Mutating a minibinder against a Bacteroidota nucleotidyltransferase

The starting design is a 94-residue minibinder that lays its single strand alongside a strand of its target, a nucleotidyltransferase from Bacteroidota.

Target sequence: MSFFGKTHKRIIQKFLDEEVEFVLMGGHAAVFYGVRRTTADIDILVKPTLANGERIMKAFKALKLDTSGIAPEDFASQNVFTFGMEPDAVDILTYTIGLDVETVFRNAQVHKIDDLKLKVIDLRDLLKNKESLNRKDEKGLVDQQDILALRRILKMK

Starting binder: EKYFFYFILRSPEEAEVMKKVMREVKKLMEELLKEGKDPEDIAKEAVSQFRKDLEKEAKKESKGNKEFEKNLEEEFKKREKELLKFFLDFLKSQ

Predicted structure:
């Protein structure tokens, strides 16, 4: 049973091939740590530098994506990129709520998932990120459930 | 591959609005396809409905922040033609 969907694996593989600096976060990271729920889109934090933006553009071109509306500089600014539709949706973020990006990258650890070696946000950083979100309605309820689950998981370590 | 469509947004909140509207319009497209309607007609209707739903949802979530509404409207207008192609590709893949 694959952890990632086919489309998500394809994107992650190309990011690895082009040496994009990225970290898995959000719902997939929560599930990776043992939160028992489904999640659809994948959240990827990228290092917000021009050099990394150029690597991302190369990965997009290798994926044969229309990049006419994107420049490498867009990845060096505070942006959120949404790609596709569920269940293949991907969010690429250049910043995090509650933590700076440098801290997230410094603490992230490499894990092997589905034969892919990629960085996953540290458990404590994921928790801090979730605690810093002030989302309302259904998203806020999911965040609160994740916070409780992650606190329990952290205690068992 | 045209199945990989994107928007560039300035905040997670803007992204959530776009994704919500996308999810709702996907359901509409699937329903119309089951009714036997032509994929090109469905795609055009879906883009029109996307614009309407986006405007409504953006106003609801903006809390009076006109920049929020403007950002979403501008990104939709920028990507509208590519969205039509993306919807058509999706419908043909079903």
């Amino acid at each position: 049973m694959s952890f990632f969907g086919k489309t998500h694996k394809r994107i992650i593989q190309k990011f690895l091939d082009e040496e994009v600096e990225f970290v898995l976060m959000g719902g997939h990271a929560a599930v990776f740590y043992g939160v028992r729920r489904t999640t659809a889109d994948i959240d990827i934090l990228v290092k917000p530098t021009l050099a990394n933006g150029e690597r991302i553009m190369k990965a997009f071109k290798a994926l044969k994506l229309d990049t006419s509306g994107i420049a490498p500089e867009d990845f060096a600014s505070q942006n959120v990129f949404t790609f596709g539709m569920e269940p293949d949706a991907v969010d690429i973020l250049t910043y995090t709520i509650g933590l700076d990006v440098e801290t997230v990258f410094r603490n992230a650890q490499v894990h092997k998932i589905d034969d892919l070696k990629l960085k996953v946000i540290d458990l404590r950083d994921l928790l801090k990120n979730k605690e810093s979100l002030n989302r309302k309605d259904e998203k806020g309820l999911v965040d609160q459930q994740d916070i409780l689950a992650l606190r329990r998981i952290l205690k068992m370590k | 591959e045209k199945y990989f469509f994107y928007f560039i947004l300035r905040s997670p909140e803007e992204a959530e609005v776009m994704k919500k509207v996308m999810r709702e319009v996907k359901k509409l497209m699937e329903e119309l396809l089951k009714e036997g309607k032509d994929p090109e007609d469905i795609a055009k209707e879906a883009v029109s409905q996307f614009r309407k739903d986006l405007e409504k949802e953006a106003k609801k979530e903006s809390k009076g922040n006109k920049e929020f509404e403007k950002n979403l409207e501008e990104e939709f207008k920028k990507r509208e033609k590519e969205l039509l192609k993306f919807f058509l590709d999706f419908l043909k893949s079903q």

Every structure and every change in binding described here comes from computation, with nothing measured in the lab.

Binder residues Phe5, Phe7 and Leu9 form backbone hydrogen bonds with target Gly84, Thr82 and Val80, respectively. Between them, binder Phe4, Tyr6 and Ile8 face a largely nonpolar surface that includes target Leu65, Ile70, Phe81 and Phe83. The binder's first and third helices gather around target Met85, while its Lys19 forms salt bridges with target Asp41 and Asp91. Each round makes a mutation in the incumbent, the best design so far, and is judged against it.

Round 1. True or false: Phe7→Val, in the binder's strand, makes it a weaker binder. Prediction: true, modelled binding weakens, and Phe7 stays. Both residues make the backbone hydrogen bond to target Thr82, and binder Tyr6 even gains one to the backbone of target Asp66. These contacts do not explain the loss.

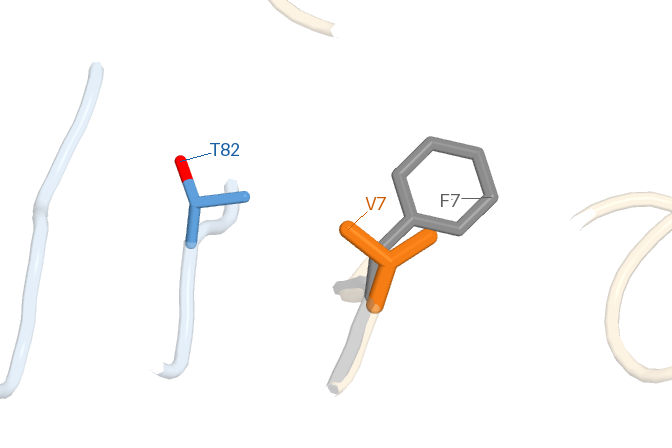
Phe7→Val beside target Thr82, with the old side chain gray, the new one orange and the target blue. Each close-up shows one of several predicted models, with close polar atoms joined by dashes; the description keeps to bonds found in a majority of the models.

Round 2. Would you expect Phe7→Thr to help this binder engage the target? Prediction: no, it should hinder engagement, so the incumbent stands. The bond to target Thr82 survives, but binder Phe4 loses target Ile11, and binder Glu16 loses its salt bridge to target Lys139. Threonine and valine both suit strands, so strand preference alone seems insufficient here.

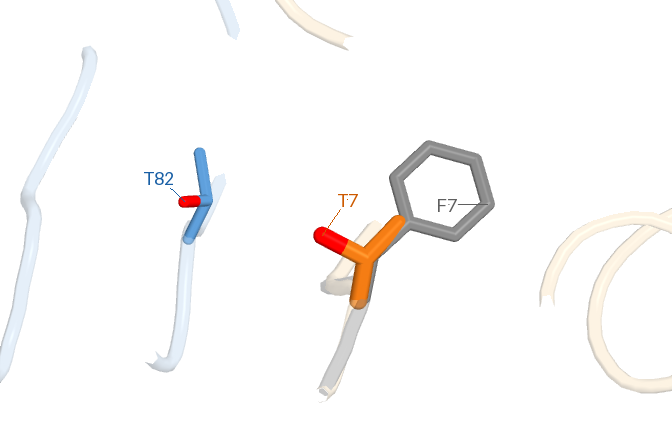
Phe7→Thr beside target Thr82.

Round 3. Would you keep or drop Phe4→Met, in the loop before the binder's strand? Prediction: keep it; computed binding improves, and this becomes the incumbent. Methionine retains the ring's contacts with target Ile11, Leu65 and Phe83 and also reaches Thr7. A flexible chain may follow this surface better than a rigid ring. Elsewhere, binder Lys63 no longer sits near the like charge of target Lys136.

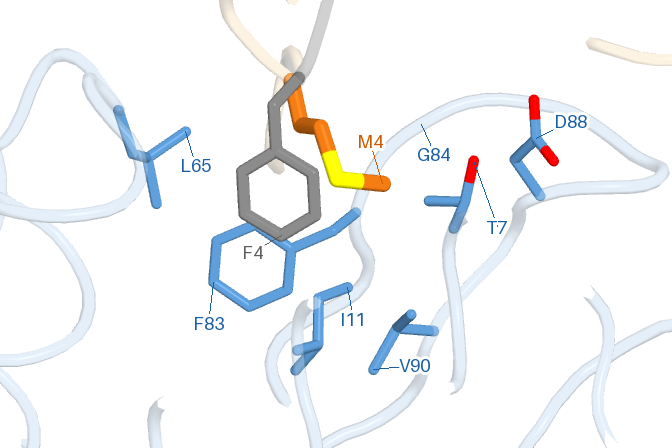
Phe4→Met among target Thr7, Ile11, Leu65 and Phe83.

Round 4. True or false: Tyr6→Ile, in the strand, loosens the binder's hold. Prediction: true, the hold is expected to weaken, and Tyr6 remains. Isoleucine still meets target Ile70 and Phe83 and adds Phe60 and Phe81, but it cannot make tyrosine's hydrogen bond to the Gly69 backbone. The backbone bond between binder Phe5 and target Gly84 also disappears. The new nonpolar contacts apparently fail to repay these losses.

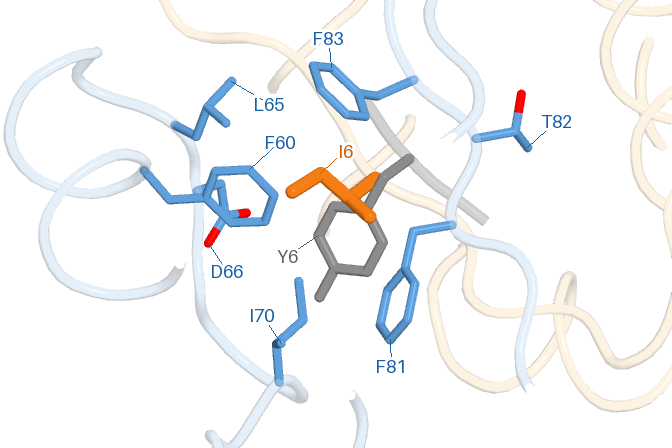
Tyr6→Ile with target Phe60, Ile70, Phe81 and Phe83.

Round 5. Would you expect Glu16→Asn, in the binder's first helix, to help engagement? Prediction: no, engagement seems unaffected, and the incumbent stays. Glutamate pairs with target Lys139 but lies near the negative Asp91, whereas asparagine only grazes Asp137 and Lys139. Removing an attraction together with a repulsion may leave the balance unchanged.

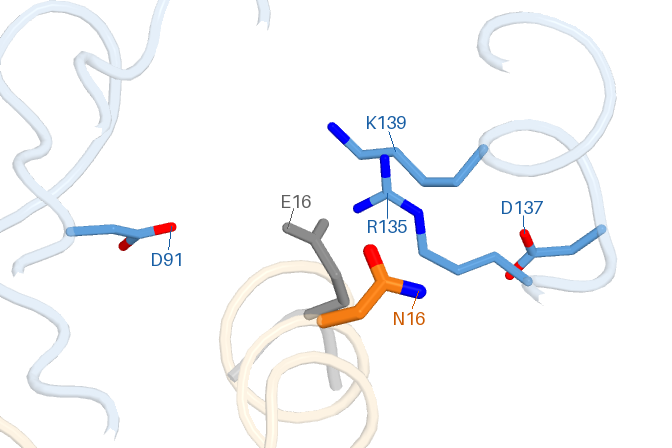
Glu16→Asn near target Asp91, Asp137 and Lys139.

Round 6. Would you keep or drop Phe5→Trp, just before the binder's strand? Prediction: drop it; modelled binding suffers. The backbone bond to target Gly84 persists. Binder Phe7 gains contact with target Thr82, while binder Phe86 loses touch with target Gly84. The larger ring may disturb how the third helix sits.

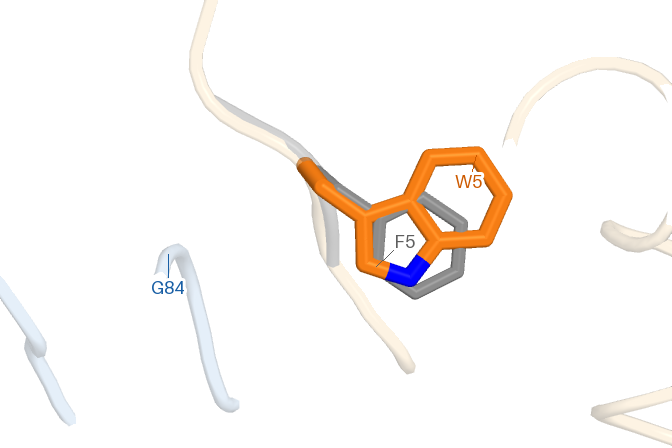
Phe5→Trp beside target Gly84.

Round 7. True or false: Leu9→Phe, at the end of the binder's strand, weakens binding. Prediction: true, computed binding falls, so Leu9 is retained. Phenylalanine preserves the backbone bond to target Val80 and adds contact with Thr82. Nothing in that accounts for the decline, but it shows that an added contact need not be a gain.

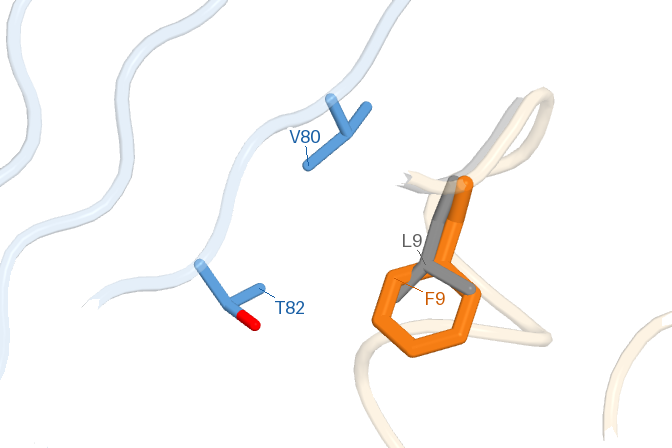
Leu9→Phe with target Val80 and Thr82.

Round 8. Would you expect Met4→Val to help the binder's opening loop engage the target? Prediction: no, it should hinder engagement, and Met4 stays. Methionine rests against target Thr7, Ile11, Leu65 and Phe83, while valine merely brushes Lys64, Leu65 and Asp66. Although nonpolar, valine is probably too short to span this patch.

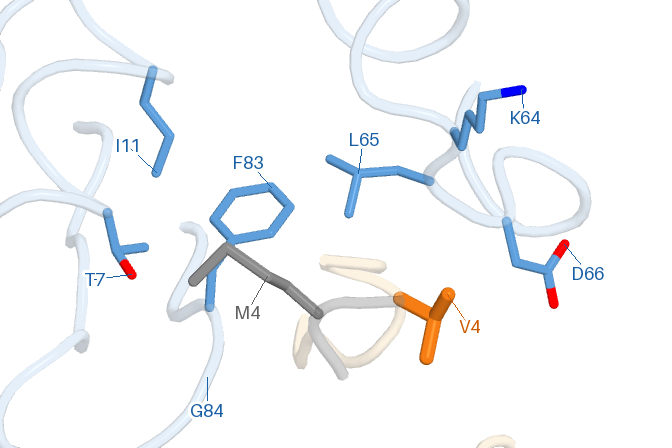
Met4→Val among target Thr7, Ile11, Lys64, Leu65, Asp66 and Phe83.

Round 9. Would you keep or drop Glu1→Lys, at the binder's amino terminus? Prediction: either way; computed binding hardly shifts, and Glu1 stays. Glutamate touches target Lys64, whereas lysine finds no lasting partner, and binder Met4 loses target Ile11. Tolerance of a charge reversal suggests that this terminus contributes little.

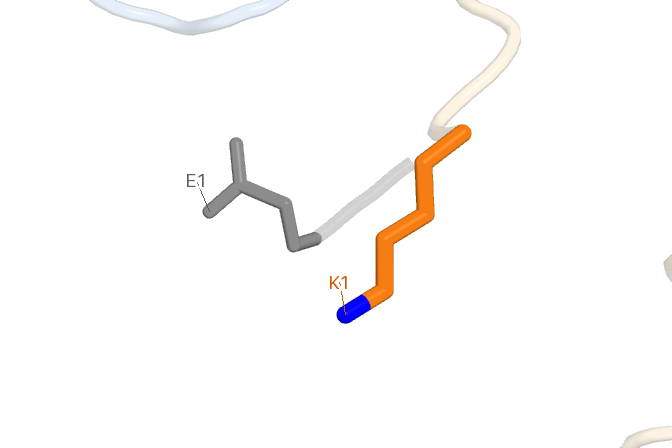
Glu1→Lys, with the old binder laid onto the new pose and no target residue close enough to draw.

Round 10. True or false: Leu9→Met, in the strand, makes a weaker binder. Prediction: true, it is expected to be weaker, and the incumbent holds. The backbone bond to target Val80 is unchanged, so the contacts offer no explanation. Since phenylalanine also falls short, leucine's particular shape may matter.

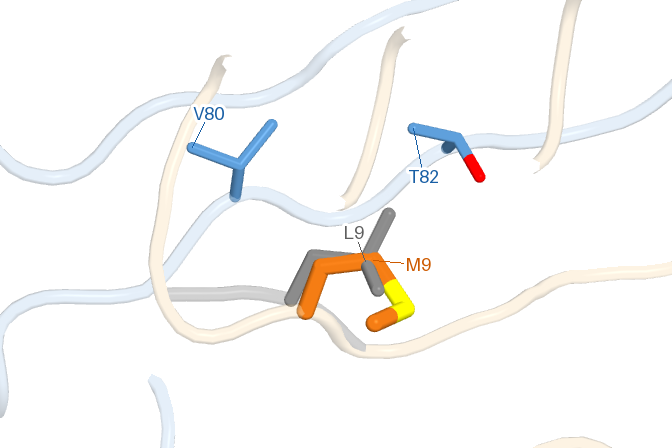
Leu9→Met with target Val80 and Thr82.

Round 11. Would you expect Ile8→Lys, in the binder's strand, to help engagement? Prediction: yes, it should help, and Lys8 joins Met4 in the incumbent. Like isoleucine, lysine lies against target Asn79 and Phe81, but it also forms a salt bridge with Asp74. Its hydrocarbon stem plausibly preserves the packing while its charged tip reaches the acid. The predicted gain comes despite binder Tyr6 losing target Gly69 and binder Met4 losing target Ile11.

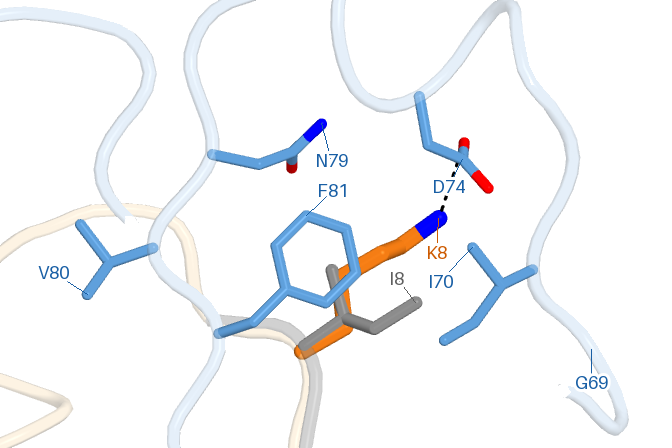
Ile8→Lys with target Asp74, Asn79 and Phe81.

Round 12. Would you keep or drop the binder's Met4→Gln variant? Prediction: either way; modelled binding is about the same, so Met4 carries on. Glutamine gives up contacts with target Thr7, Phe83 and Asp88, stays against Leu65, and hydrogen bonds to the backbones of Lys64 and Asp66. Taken with phenylalanine and valine, this suggests that reach and flexibility matter more here than being nonpolar.

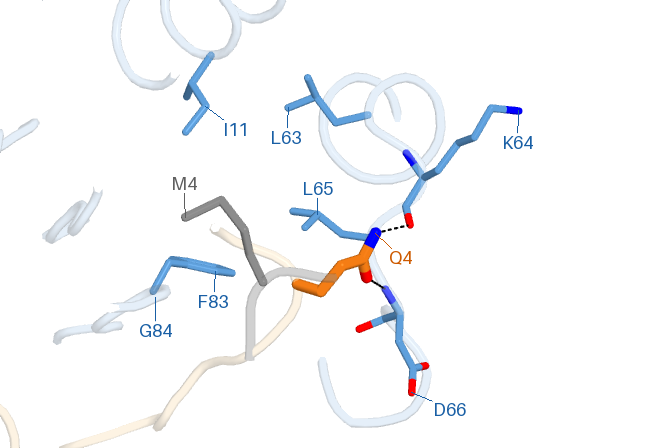
Met4→Gln near target Lys64, Leu65, Asp66 and Phe83.

Round 13. True or false: Leu9→Ile, in the strand, weakens the binder's grip. Prediction: true, the modelled grip becomes far weaker, and Leu9 stays. The backbone bond to target Val80 remains, but binder Lys19 loses contact with target Thr82. Branching closer to the backbone may upset packing between strand and helix, though the contacts hardly explain so large a drop.

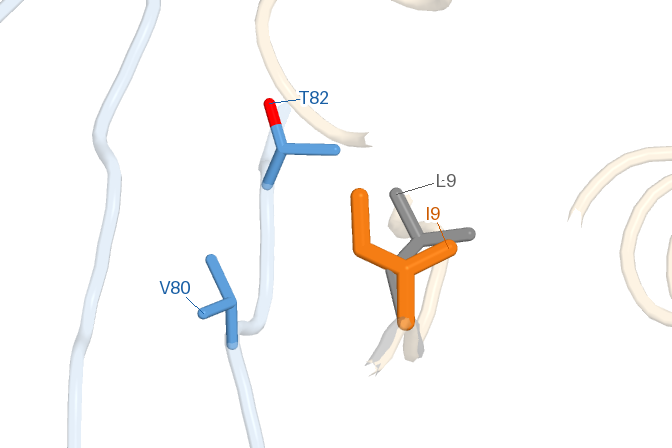
Leu9→Ile with target Val80 and Thr82.

Round 14. Would you expect Glu16→Trp, in the first helix, to help the binder engage? Prediction: no, engagement seems unchanged, and Glu16 remains. In this incumbent, glutamate forms a salt bridge with target Arg135, touches Lys139 and sits near Asp91. Tryptophan instead leans on target Asp137 and Lys139. With asparagine also tolerated, the position appears permissive.

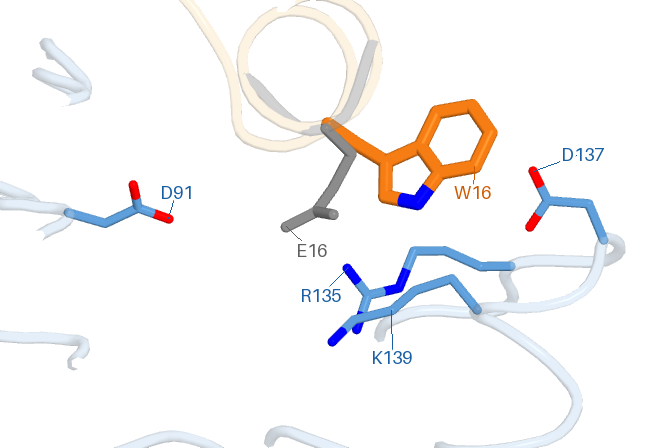
Glu16→Trp near target Asp91, Arg135, Asp137 and Lys139.

Round 15. Would you keep or drop Lys60→Ala, in the binder's second helix? Prediction: either way; computed binding stays about level, and the incumbent is unchanged. Neither residue has a persistent contact with the target, so trimming the side chain probably removes nothing the interface uses.

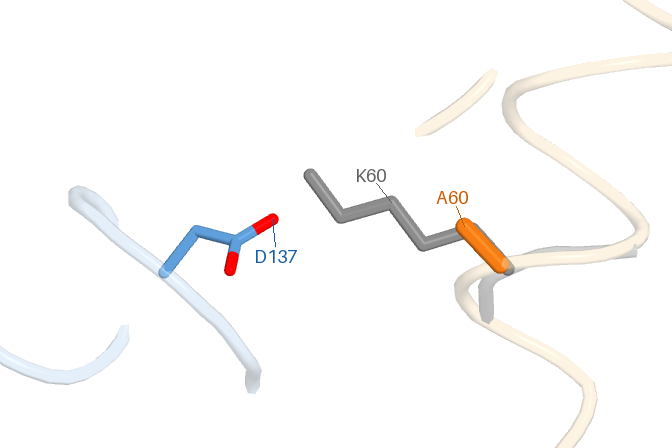
Lys60→Ala with target Asp137.

Round 16. True or false: Phe7→Tyr, in the strand, makes a weaker binder. Prediction: true, expected binding falls sharply, and Phe7 is kept. The backbone bond to target Thr82 holds, and binder Lys63 is no longer near target Lys136; neither explains the fall. Perhaps phenylalanine fits a snug nonpolar space within the binder that accepts neither a smaller side chain nor an added hydroxyl.

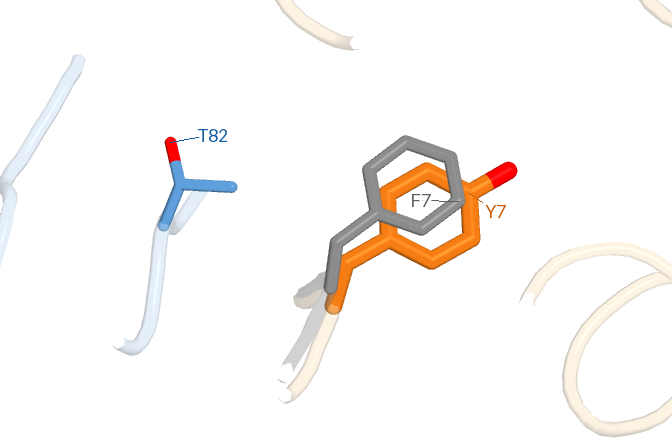
Phe7→Tyr beside target Thr82.

Round 17. Would you expect Pro12→Ile, early in the binder's first helix, to help engagement? Prediction: yes, it should help, and the variant becomes the incumbent. Proline touches target Val80, whereas isoleucine nestles against Leu93, Tyr95 and Ile97, a patch suited to a nonpolar side chain. Its backbone also hydrogen bonds to target Tyr95, plausibly through the amide hydrogen that proline lacks. Binder Arg10 switches its backbone bond from target Tyr95 to Gln78, and binder Ala15 picks up target Val80.

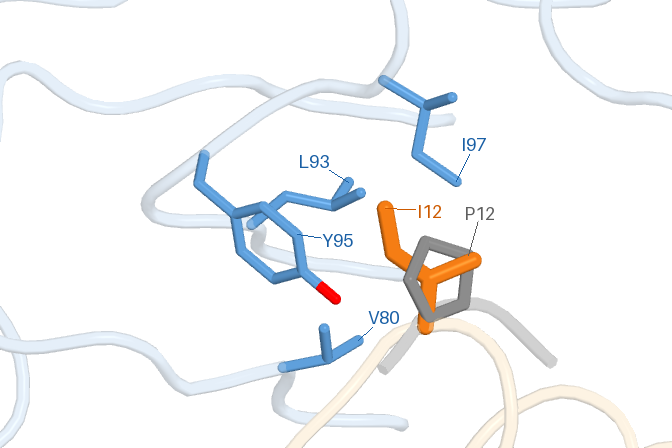
Pro12→Ile among target Val80, Leu93, Tyr95 and Ile97.

Round 18. Would you keep or drop Phe86→Ile, in the binder's third helix? Prediction: drop it; modelled binding suffers. Phenylalanine covers target Gly84 and Met85, while isoleucine scarcely reaches Met85. Binder Phe87 comes into contact with that methionine, but binder Tyr6 loses its hydrogen bond to target Gly69. The broad ring probably covers this loop better than a shorter, branched chain can.

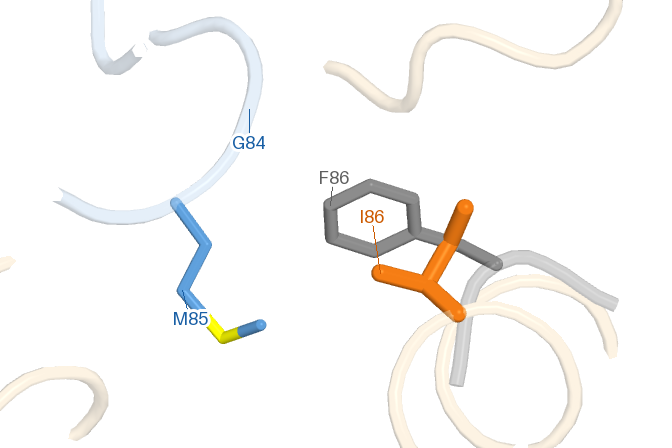
Phe86→Ile beside target Gly84 and Met85.

The best design overall carries Phe4→Met, Ile8→Lys and Pro12→Ile. It is predicted to bind far better than the starting design, and its interface is modelled with confidence.

Final binder: EKYMFYFKLRSIEEAEVMKKVMREVKKLMEELLKEGKDPEDIAKEAVSQFRKDLEKEAKKESKGNKEFEKNLEEEFKKREKELLKFFLDFLKSQ

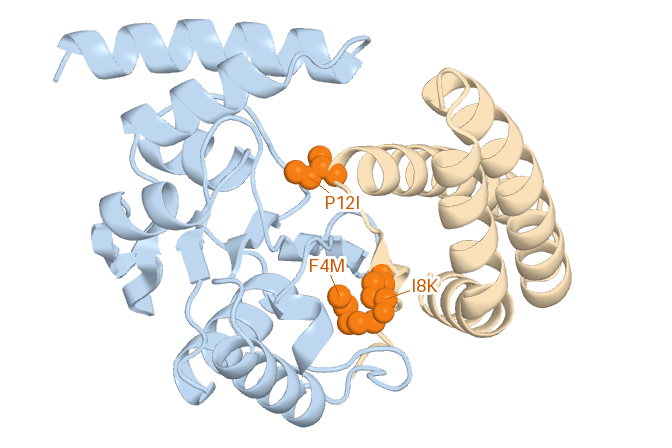
The whole final complex, with the target pale blue, the binder pale orange and the mutated side chains Met4, Lys8 and Ile12 as orange spheres.

What, then, does this target want from a binder? The predictions favor a strand whose backbone pairs with target Val80, Thr82 and Gly84, supported by side chains matched to the nearby surface. They favor a long, flexible residue at binder position 4, methionine or glutamine, against target Leu65. Tyrosine suits position 6, combining nonpolar contact with a hydrogen bond to target Gly69. Lysine at position 8 reaches target Asp74, and isoleucine at position 12 meets target Leu93, Tyr95 and Ile97.

Over target Gly84 and Met85, the predictions favor phenylalanine at binder position 86. Binder Met22, Lys26 and Phe90 also surround that methionine, and binder Lys19 keeps its salt bridges to target Asp41 and Asp91, although no round tests these residues.

The predictions argue against valine at binder position 4, tryptophan at 5, and isoleucine at 6 or 86. Binder positions 1, 16 and 60 appear tolerant of the mutations tried. The strongest caution concerns binder Phe7 and Leu9: their target contacts run through the backbone, yet every replacement tried lowers predicted binding, and their close relatives tyrosine and isoleucine lower it most.